# A nanobody against a bacterial YCII-related domain-containing protein

Target sequence: MYLFLVNYKKPLEEVEKNLEAHRAYLDKYYSLKKFIFSGRRNPRTGGCILCNASNEAEVKAIIKEDPFYFKGIADYEILDISLTKYAAGFEKFL

Starting nanobody, numbered sequentially along the chain: QVQLVESGGGSVQAGGSLRLSCAASGYSLSTYDIGWFRQAPGKEREGVAALFTSTGGTYYADSVKGRFTVSLDNAKNTVYLQMNSLKPEDTALYYCAAWDLDSEGPGVEENADYWGQGTQVTVSA

Co-folded model of the target and the binder:
Amino acid sequence: MYLFLVNYKKPLEEVEKNLEAHRAYLDKYYSLKKFIFSGRRNPRTGGCILCNASNEAEVKAIIKEDPFYFKGIADYEILDISLTKYAAGFEKFL
Amino acid sequence: QVQLVESGGGSVQAGGSLRLSCAASGYSLSTYDIGWFRQAPGKEREGVAALFTSTGGTYYADSVKGRFTVSLDNAKNTVYLQMNSLKPEDTALYYCAAWDLDSEGPGVEENADYWGQGTQVTVSA
């Protein structure tokens, strides 16, 4: 299980210009059942994405398709997480 | 060593179509991400399309979405840019470039491993 911390490197104006393309990227990976949730952090310095992927190579390939990443609008911090406990019902995402 | 050679450029009237080719020799393009770029006179170079070969994903700039299509023919080791409904604003020198799979990809031009020499596209009104 991988948690992405998406950290903006550009002003919010540039982020907003690319938001539609970023959302289309998210929709693709939701439909492929790779992304479980995504959200905007408070204060608005970036976002996060929970990704169910098999290995780091797959994760890097997924991240490269994000317009925020390959246009240099944001950096990604990748946390590799071994789940030890979770709420009942979360198993459907495993 | 990979060499990239663009071809298929030329002159066409507005509304016409062209297909650009980027042929590679010396190495398989299937192990690289590929970007198409263009530069019009007096303007900065801009990225117009990308192919992320490990996933088959694509990217298009807003100015070309729905008109341009990027594809890879592994057997010919060639990437294509199909350009439809061409406009005078598409007039530019078009380049292809390749990034290894460990790089940040087509949005970071400095990290490109290989660049082509470019092919001219001219669209008349």

All structures and outcomes here are computed, with each effect drawn from comparing predicted interfaces rather than from measurement.

## The CDR3 and CDR2 loops

If we introduce S103I/E104L/G107R, should we expect the binder to improve? No, expect a decline from the starting design, our first template. Binder Ser103 and Gly107 hydrogen-bond through backbone to target Lys64 and Phe70, while Glu104 rests against target Tyr69. The mutant cannot be placed reliably, perhaps because larger side chains disturb CDR3.

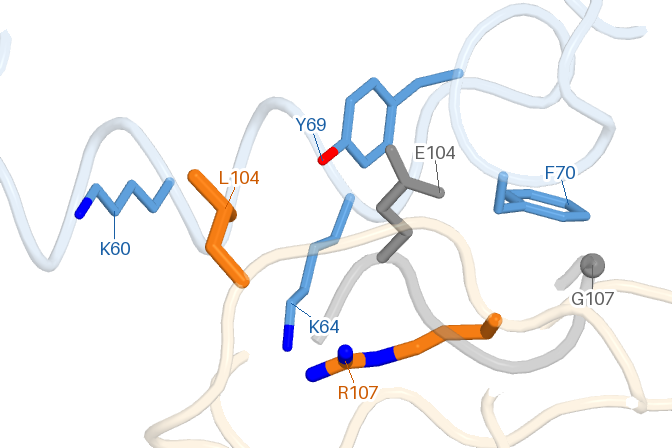
E104L/G107R overlaid on the earlier pose near target Lys64, Tyr69 and Phe70, with old side chains gray, new ones orange and target residues blue. In every panel, a dashed line is a polar contact in that particular model; the text follows the consensus of the predictions, so the two can differ.

Say we engineer F52L/E104K into the binder: gain, loss, or no real change? A predicted loss. Binder Phe52 lies against target Lys64, Glu65 and Phe70. Leucine offers less surface, and Lys104 puts positive charge near target Lys64. Either could explain the uncertain pose.

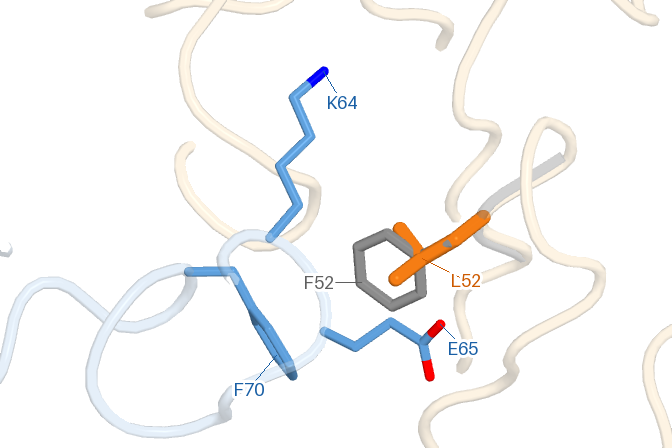
F52L overlaid on the earlier pose, with target Lys64, Glu65 and Phe70.

How does S54A/T55L compare with the template? It probably outperforms it, and becomes the new template. Binder position 54 grazes target Ala61 before and after. Leu55 gives up threonine's hydrogen bond to target Glu65 but extends its packing from Ala61 to Tyr29 and Ile62, a nonpolar patch that plausibly suits leucine. Binder Gly57 gains a backbone hydrogen bond to that glutamate.

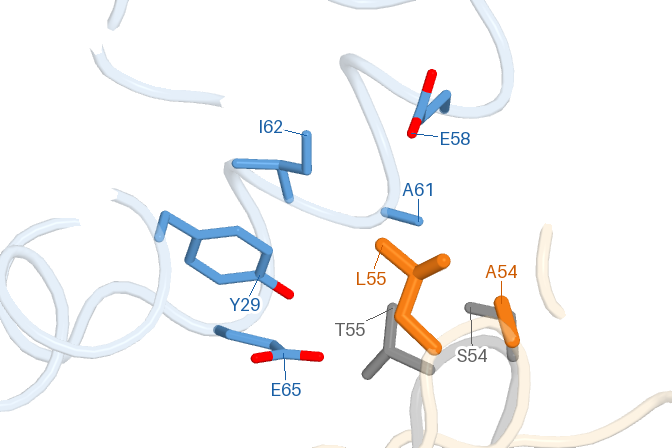
S54A/T55L beside target Tyr29, Ala61, Ile62 and Glu65.

## Around binder positions 55 and 57

What's the verdict on L55M/G57R? Strongly unfavourable, with much weaker predicted binding. Flexible methionine replaces the leucine on the nonpolar patch, and bulky arginine replaces the glycine bonded to target Glu65. No dependable pose emerges, so neither change can be singled out.

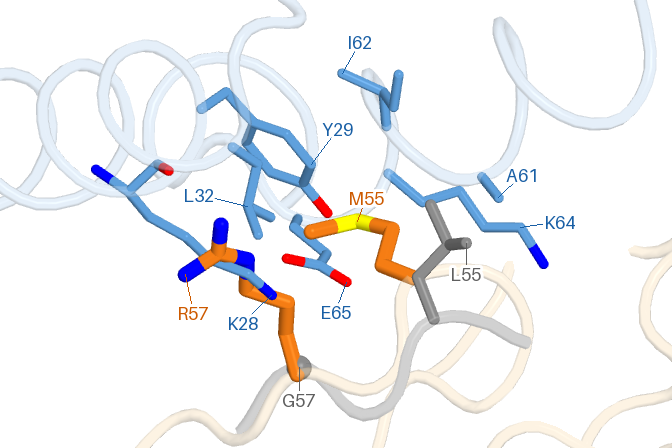
L55M/G57R overlaid on the earlier pose, with target Tyr29, Ala61, Ile62 and Glu65.

Does G57V/G107F hurt or help? It hurts badly in the prediction. The binder's glycines sit by target Glu65 and, now only loosely, Phe70. Glycine permits close approaches and backbone angles that other residues resist, which may be why the mutant finds no clear placement.

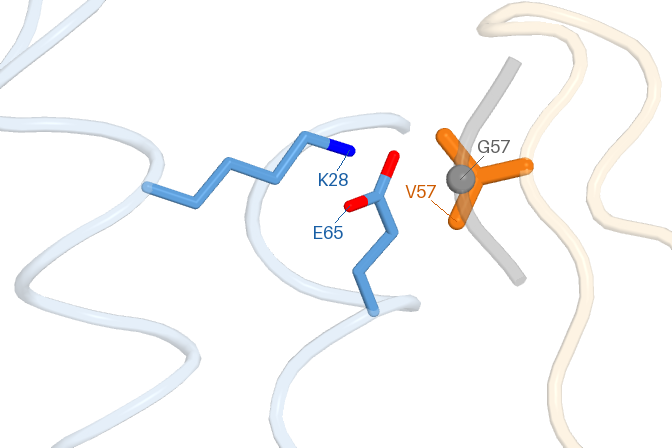
G57V near target Lys28 and Glu65.

Should we expect L55I/G107W to improve the binder? No, expect a steep decline, with an unresolved pose. Isoleucine branches closer to the backbone than leucine and may fit target Tyr29, Ala61 and Ile62 less well. Alternatively, tryptophan may crowd CDR3 beside target Phe70.

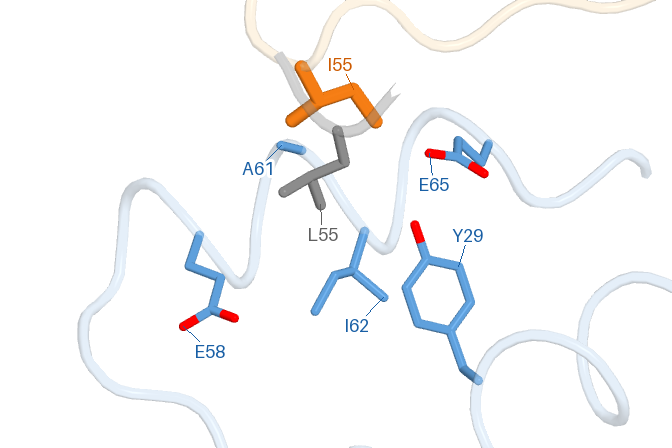
L55I beside target Tyr29, Ala61 and Ile62.

Say we build in F52R/G57N/E104V: gain, loss, or no real change? A large predicted loss. A charged side chain replaces the binder's ring against target Phe70, Gly57 is lost, and valine replaces a glutamate that only brushes target Lys64 and Tyr69. Without a trustworthy pose, the cause stays open.

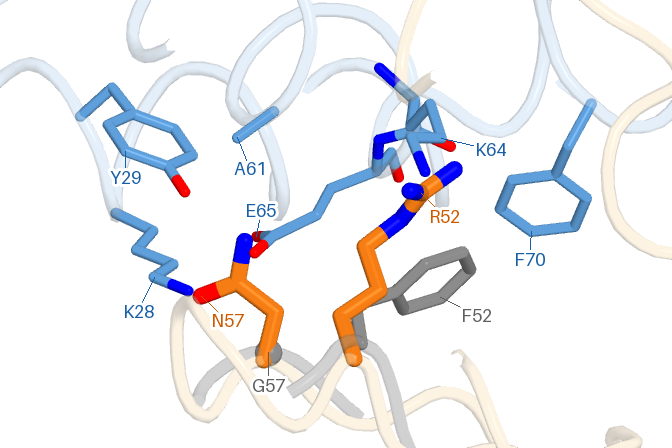
F52R/G57N overlaid on the earlier pose, with target Lys64, Glu65 and Phe70.

How does A54P/G57N measure up to the template? It probably falls far short, and its placement is uncertain. Proline stiffens CDR2 where binder Ala54 skims target Ala61, while asparagine may disturb the backbone bond to target Glu65. The recurring declines suggest that position 57 needs glycine, though it never changes alone.

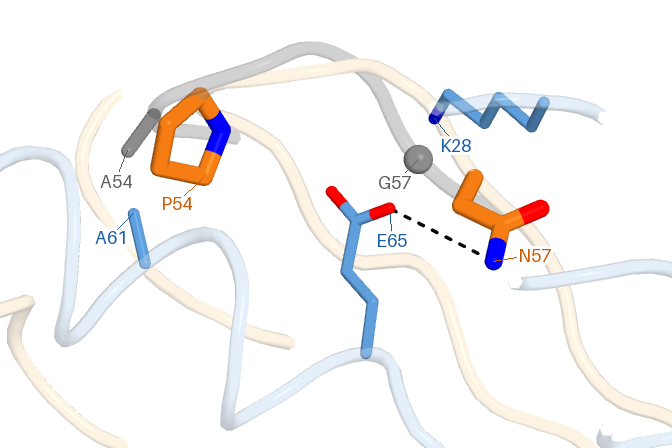
A54P/G57N near target Lys28, Ala61 and Glu65.

## Facing target Lys64, Phe70 and Lys71

What's the verdict on D33E/L101G/G105D? Unfavourable, with weaker predicted binding and no settled pose. All these binder positions meet target Lys64: Asp33 by a salt bridge, Leu101 by a backbone hydrogen bond and Gly105 only faintly. Glutamate keeps the charge but may reach too far, and the glycine swaps could reshape CDR3.

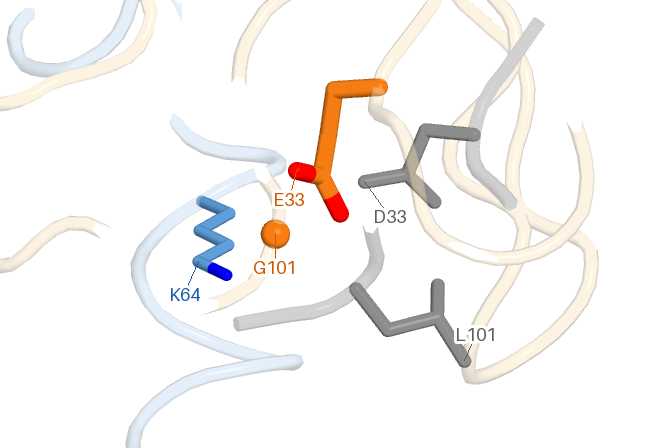
D33E/L101G around target Lys64.

Does F52M/Y59L hurt or help? It is predicted to hurt greatly. Binder Phe52 and Tyr59 both lean on target Phe70, with Tyr59 also against Lys71. The replacements are hydrophobic, yet the pose becomes doubtful, suggesting that flat aromatic surface matters here.

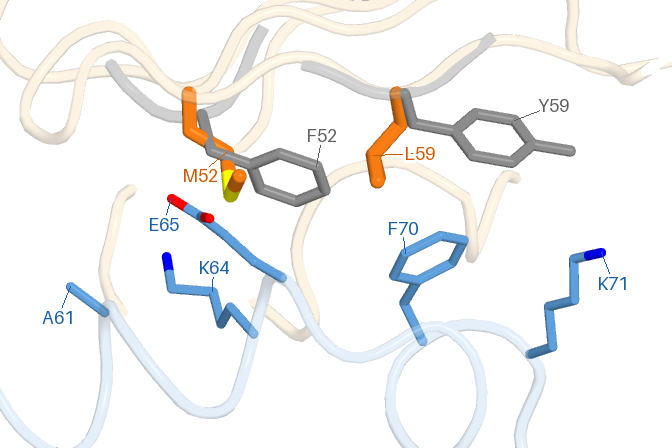
F52M/Y59L overlaid on the earlier pose, with target Lys64, Glu65, Phe70 and Lys71.

If we introduce G57M/S103N, should the binder improve? No, expect a sharp decline. The original binder residues make backbone hydrogen bonds to target Glu65 and Lys64, respectively, and the mutant cannot be positioned with confidence. Losing Gly57 is again a suspect, although Asn103 may contribute.

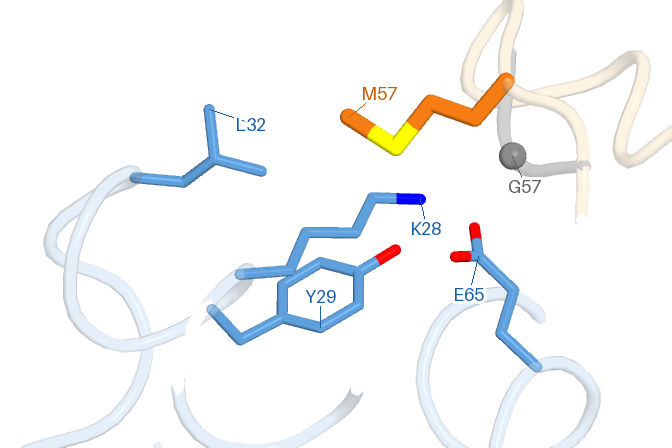
G57M near target Lys28, Tyr29, Leu32 and Glu65.

Say we engineer A54P/Y59W: gain, loss, or no real change? No real change is predicted, so the template stays. Binder Pro54 still grazes target Ala61, and Trp59 keeps the packing on target Phe70 and Lys71. At target Lys64, binder Asp33 adds packing and Thr53 gains a backbone hydrogen bond as Leu101 loses its own. Proline's tolerance here points to G57N as the likelier problem in A54P/G57N.

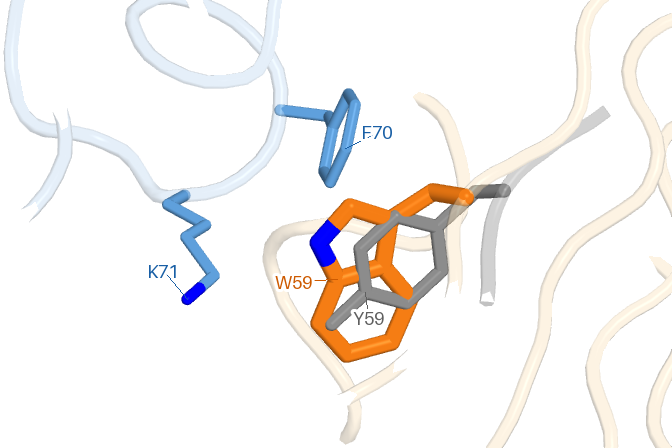
Y59W against target Phe70 and Lys71.

How does Y59F/W99Y/E109W compare with the template? It probably outperforms it, and is carried forward. Binder Phe59 adds target Pro67 to its packing on Phe70 and Lys71, a surface that may suit a less polar ring. Positions 99 and 109 previously had no steady contact; now Tyr99 brushes target Lys64 and Trp109 covers target Phe70 and Lys71. Binder Gly105 also gains a backbone bond to target Tyr69, and Glu110 meets target Lys71. The credit cannot be divided among the changes.

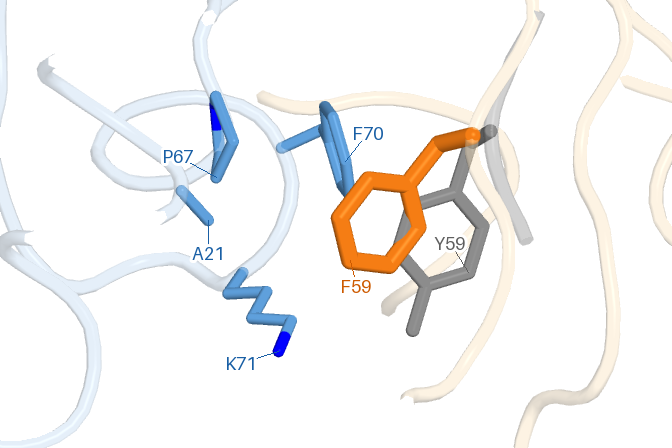
Y59F beside target Pro67, Phe70 and Lys71.

## Around binder positions 33 and 105

What's the verdict on D33E/L55F/G105I? Strongly unfavourable for predicted binding, with no convincing pose. The changes lengthen the salt-bridge partner of target Lys64, put a ring against target Ala61 and Ile62, and add a branched side chain where the binder's backbone bonds to target Tyr69. Any of these might spoil the fit.

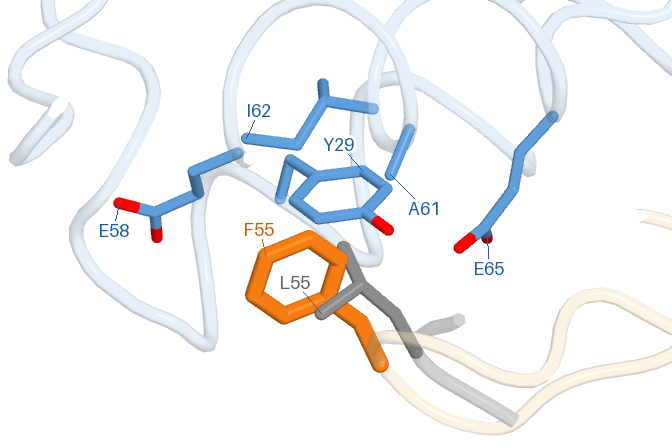
L55F beside target Tyr29, Ala61 and Ile62.

Does G105H/W109E hurt or help? It helps greatly in the prediction, and becomes the template. Where glycine offered only backbone, binder His105 packs against target Tyr69, Gly72 and Asp75, and hydrogen-bonds to Asp75 and the Tyr69 backbone. A polar ring seems well suited to this mixed surface. Position 109 reverts to glutamate and loses its contacts, as does binder Glu110. Meanwhile, binder Pro106 gains packing on target Lys64, and Gly107 and Val108 bond backbone to backbone with target Phe70. His105 is the likely driver, but removing tryptophan may also let CDR3 settle.

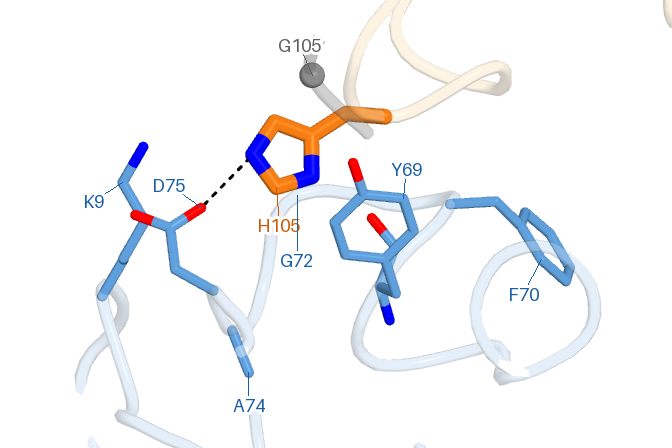
G105H, with the old binder overlaid on the new pose, near target Tyr69, Gly72 and Asp75.

Should we expect D33K/P106F/V108M to improve the binder? No, expect a severe decline, with no reliable pose. Lysine turns the attraction to target Lys64 into likely repulsion. Phenylalanine replaces the rigid proline nestled against target Lys64, Tyr69 and Phe70, and methionine replaces the valine on target Phe70 and Lys71. Each could contribute.

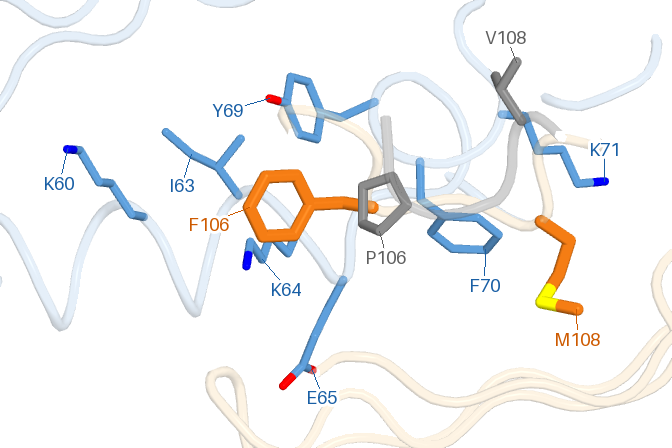
P106F/V108M overlaid on the earlier pose, with target Lys64, Tyr69, Phe70 and Lys71.

## What this target wants

The best design carries S54A/T55L/Y59F/W99Y/G105H. It has a confidently modelled interface and is predicted to bind far better than the start.

Final sequence: QVQLVESGGGSVQAGGSLRLSCAASGYSLSTYDIGWFRQAPGKEREGVAALFTALGGTFYADSVKGRFTVSLDNAKNTVYLQMNSLKPEDTALYYCAAYDLDSEHPGVEENADYWGQGTQVTVSA

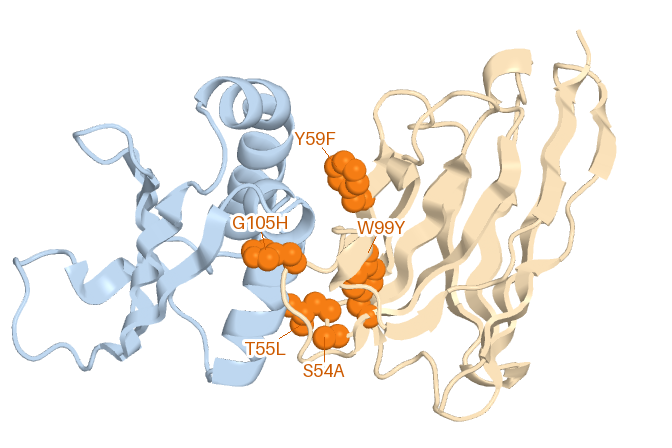
The final complex, with the target pale blue, the binder pale orange and side chains that differ from the start as orange spheres.

The predictions favor a binder that surrounds target Lys64 and Phe70. Binder Asp33 supplies a short acidic partner for the lysine, supported by a backbone bond from Leu101. Aromatic rings at binder positions 52 and 59 cover the phenylalanine, and leucine at 55 fits target Ala61 and Ile62. In CDR3, histidine at 105 reaches target Tyr69 and Asp75, while Pro106, Gly107 and Val108 hold the loop against target Phe70.

They disfavor replacing binder Gly57 or Gly107, removing the aromatic rings, exchanging Leu55 for methionine, isoleucine or phenylalanine, and lengthening or reversing the charged side chain at 33. Because every mutant combines changes, these warnings remain inferences about the individual positions.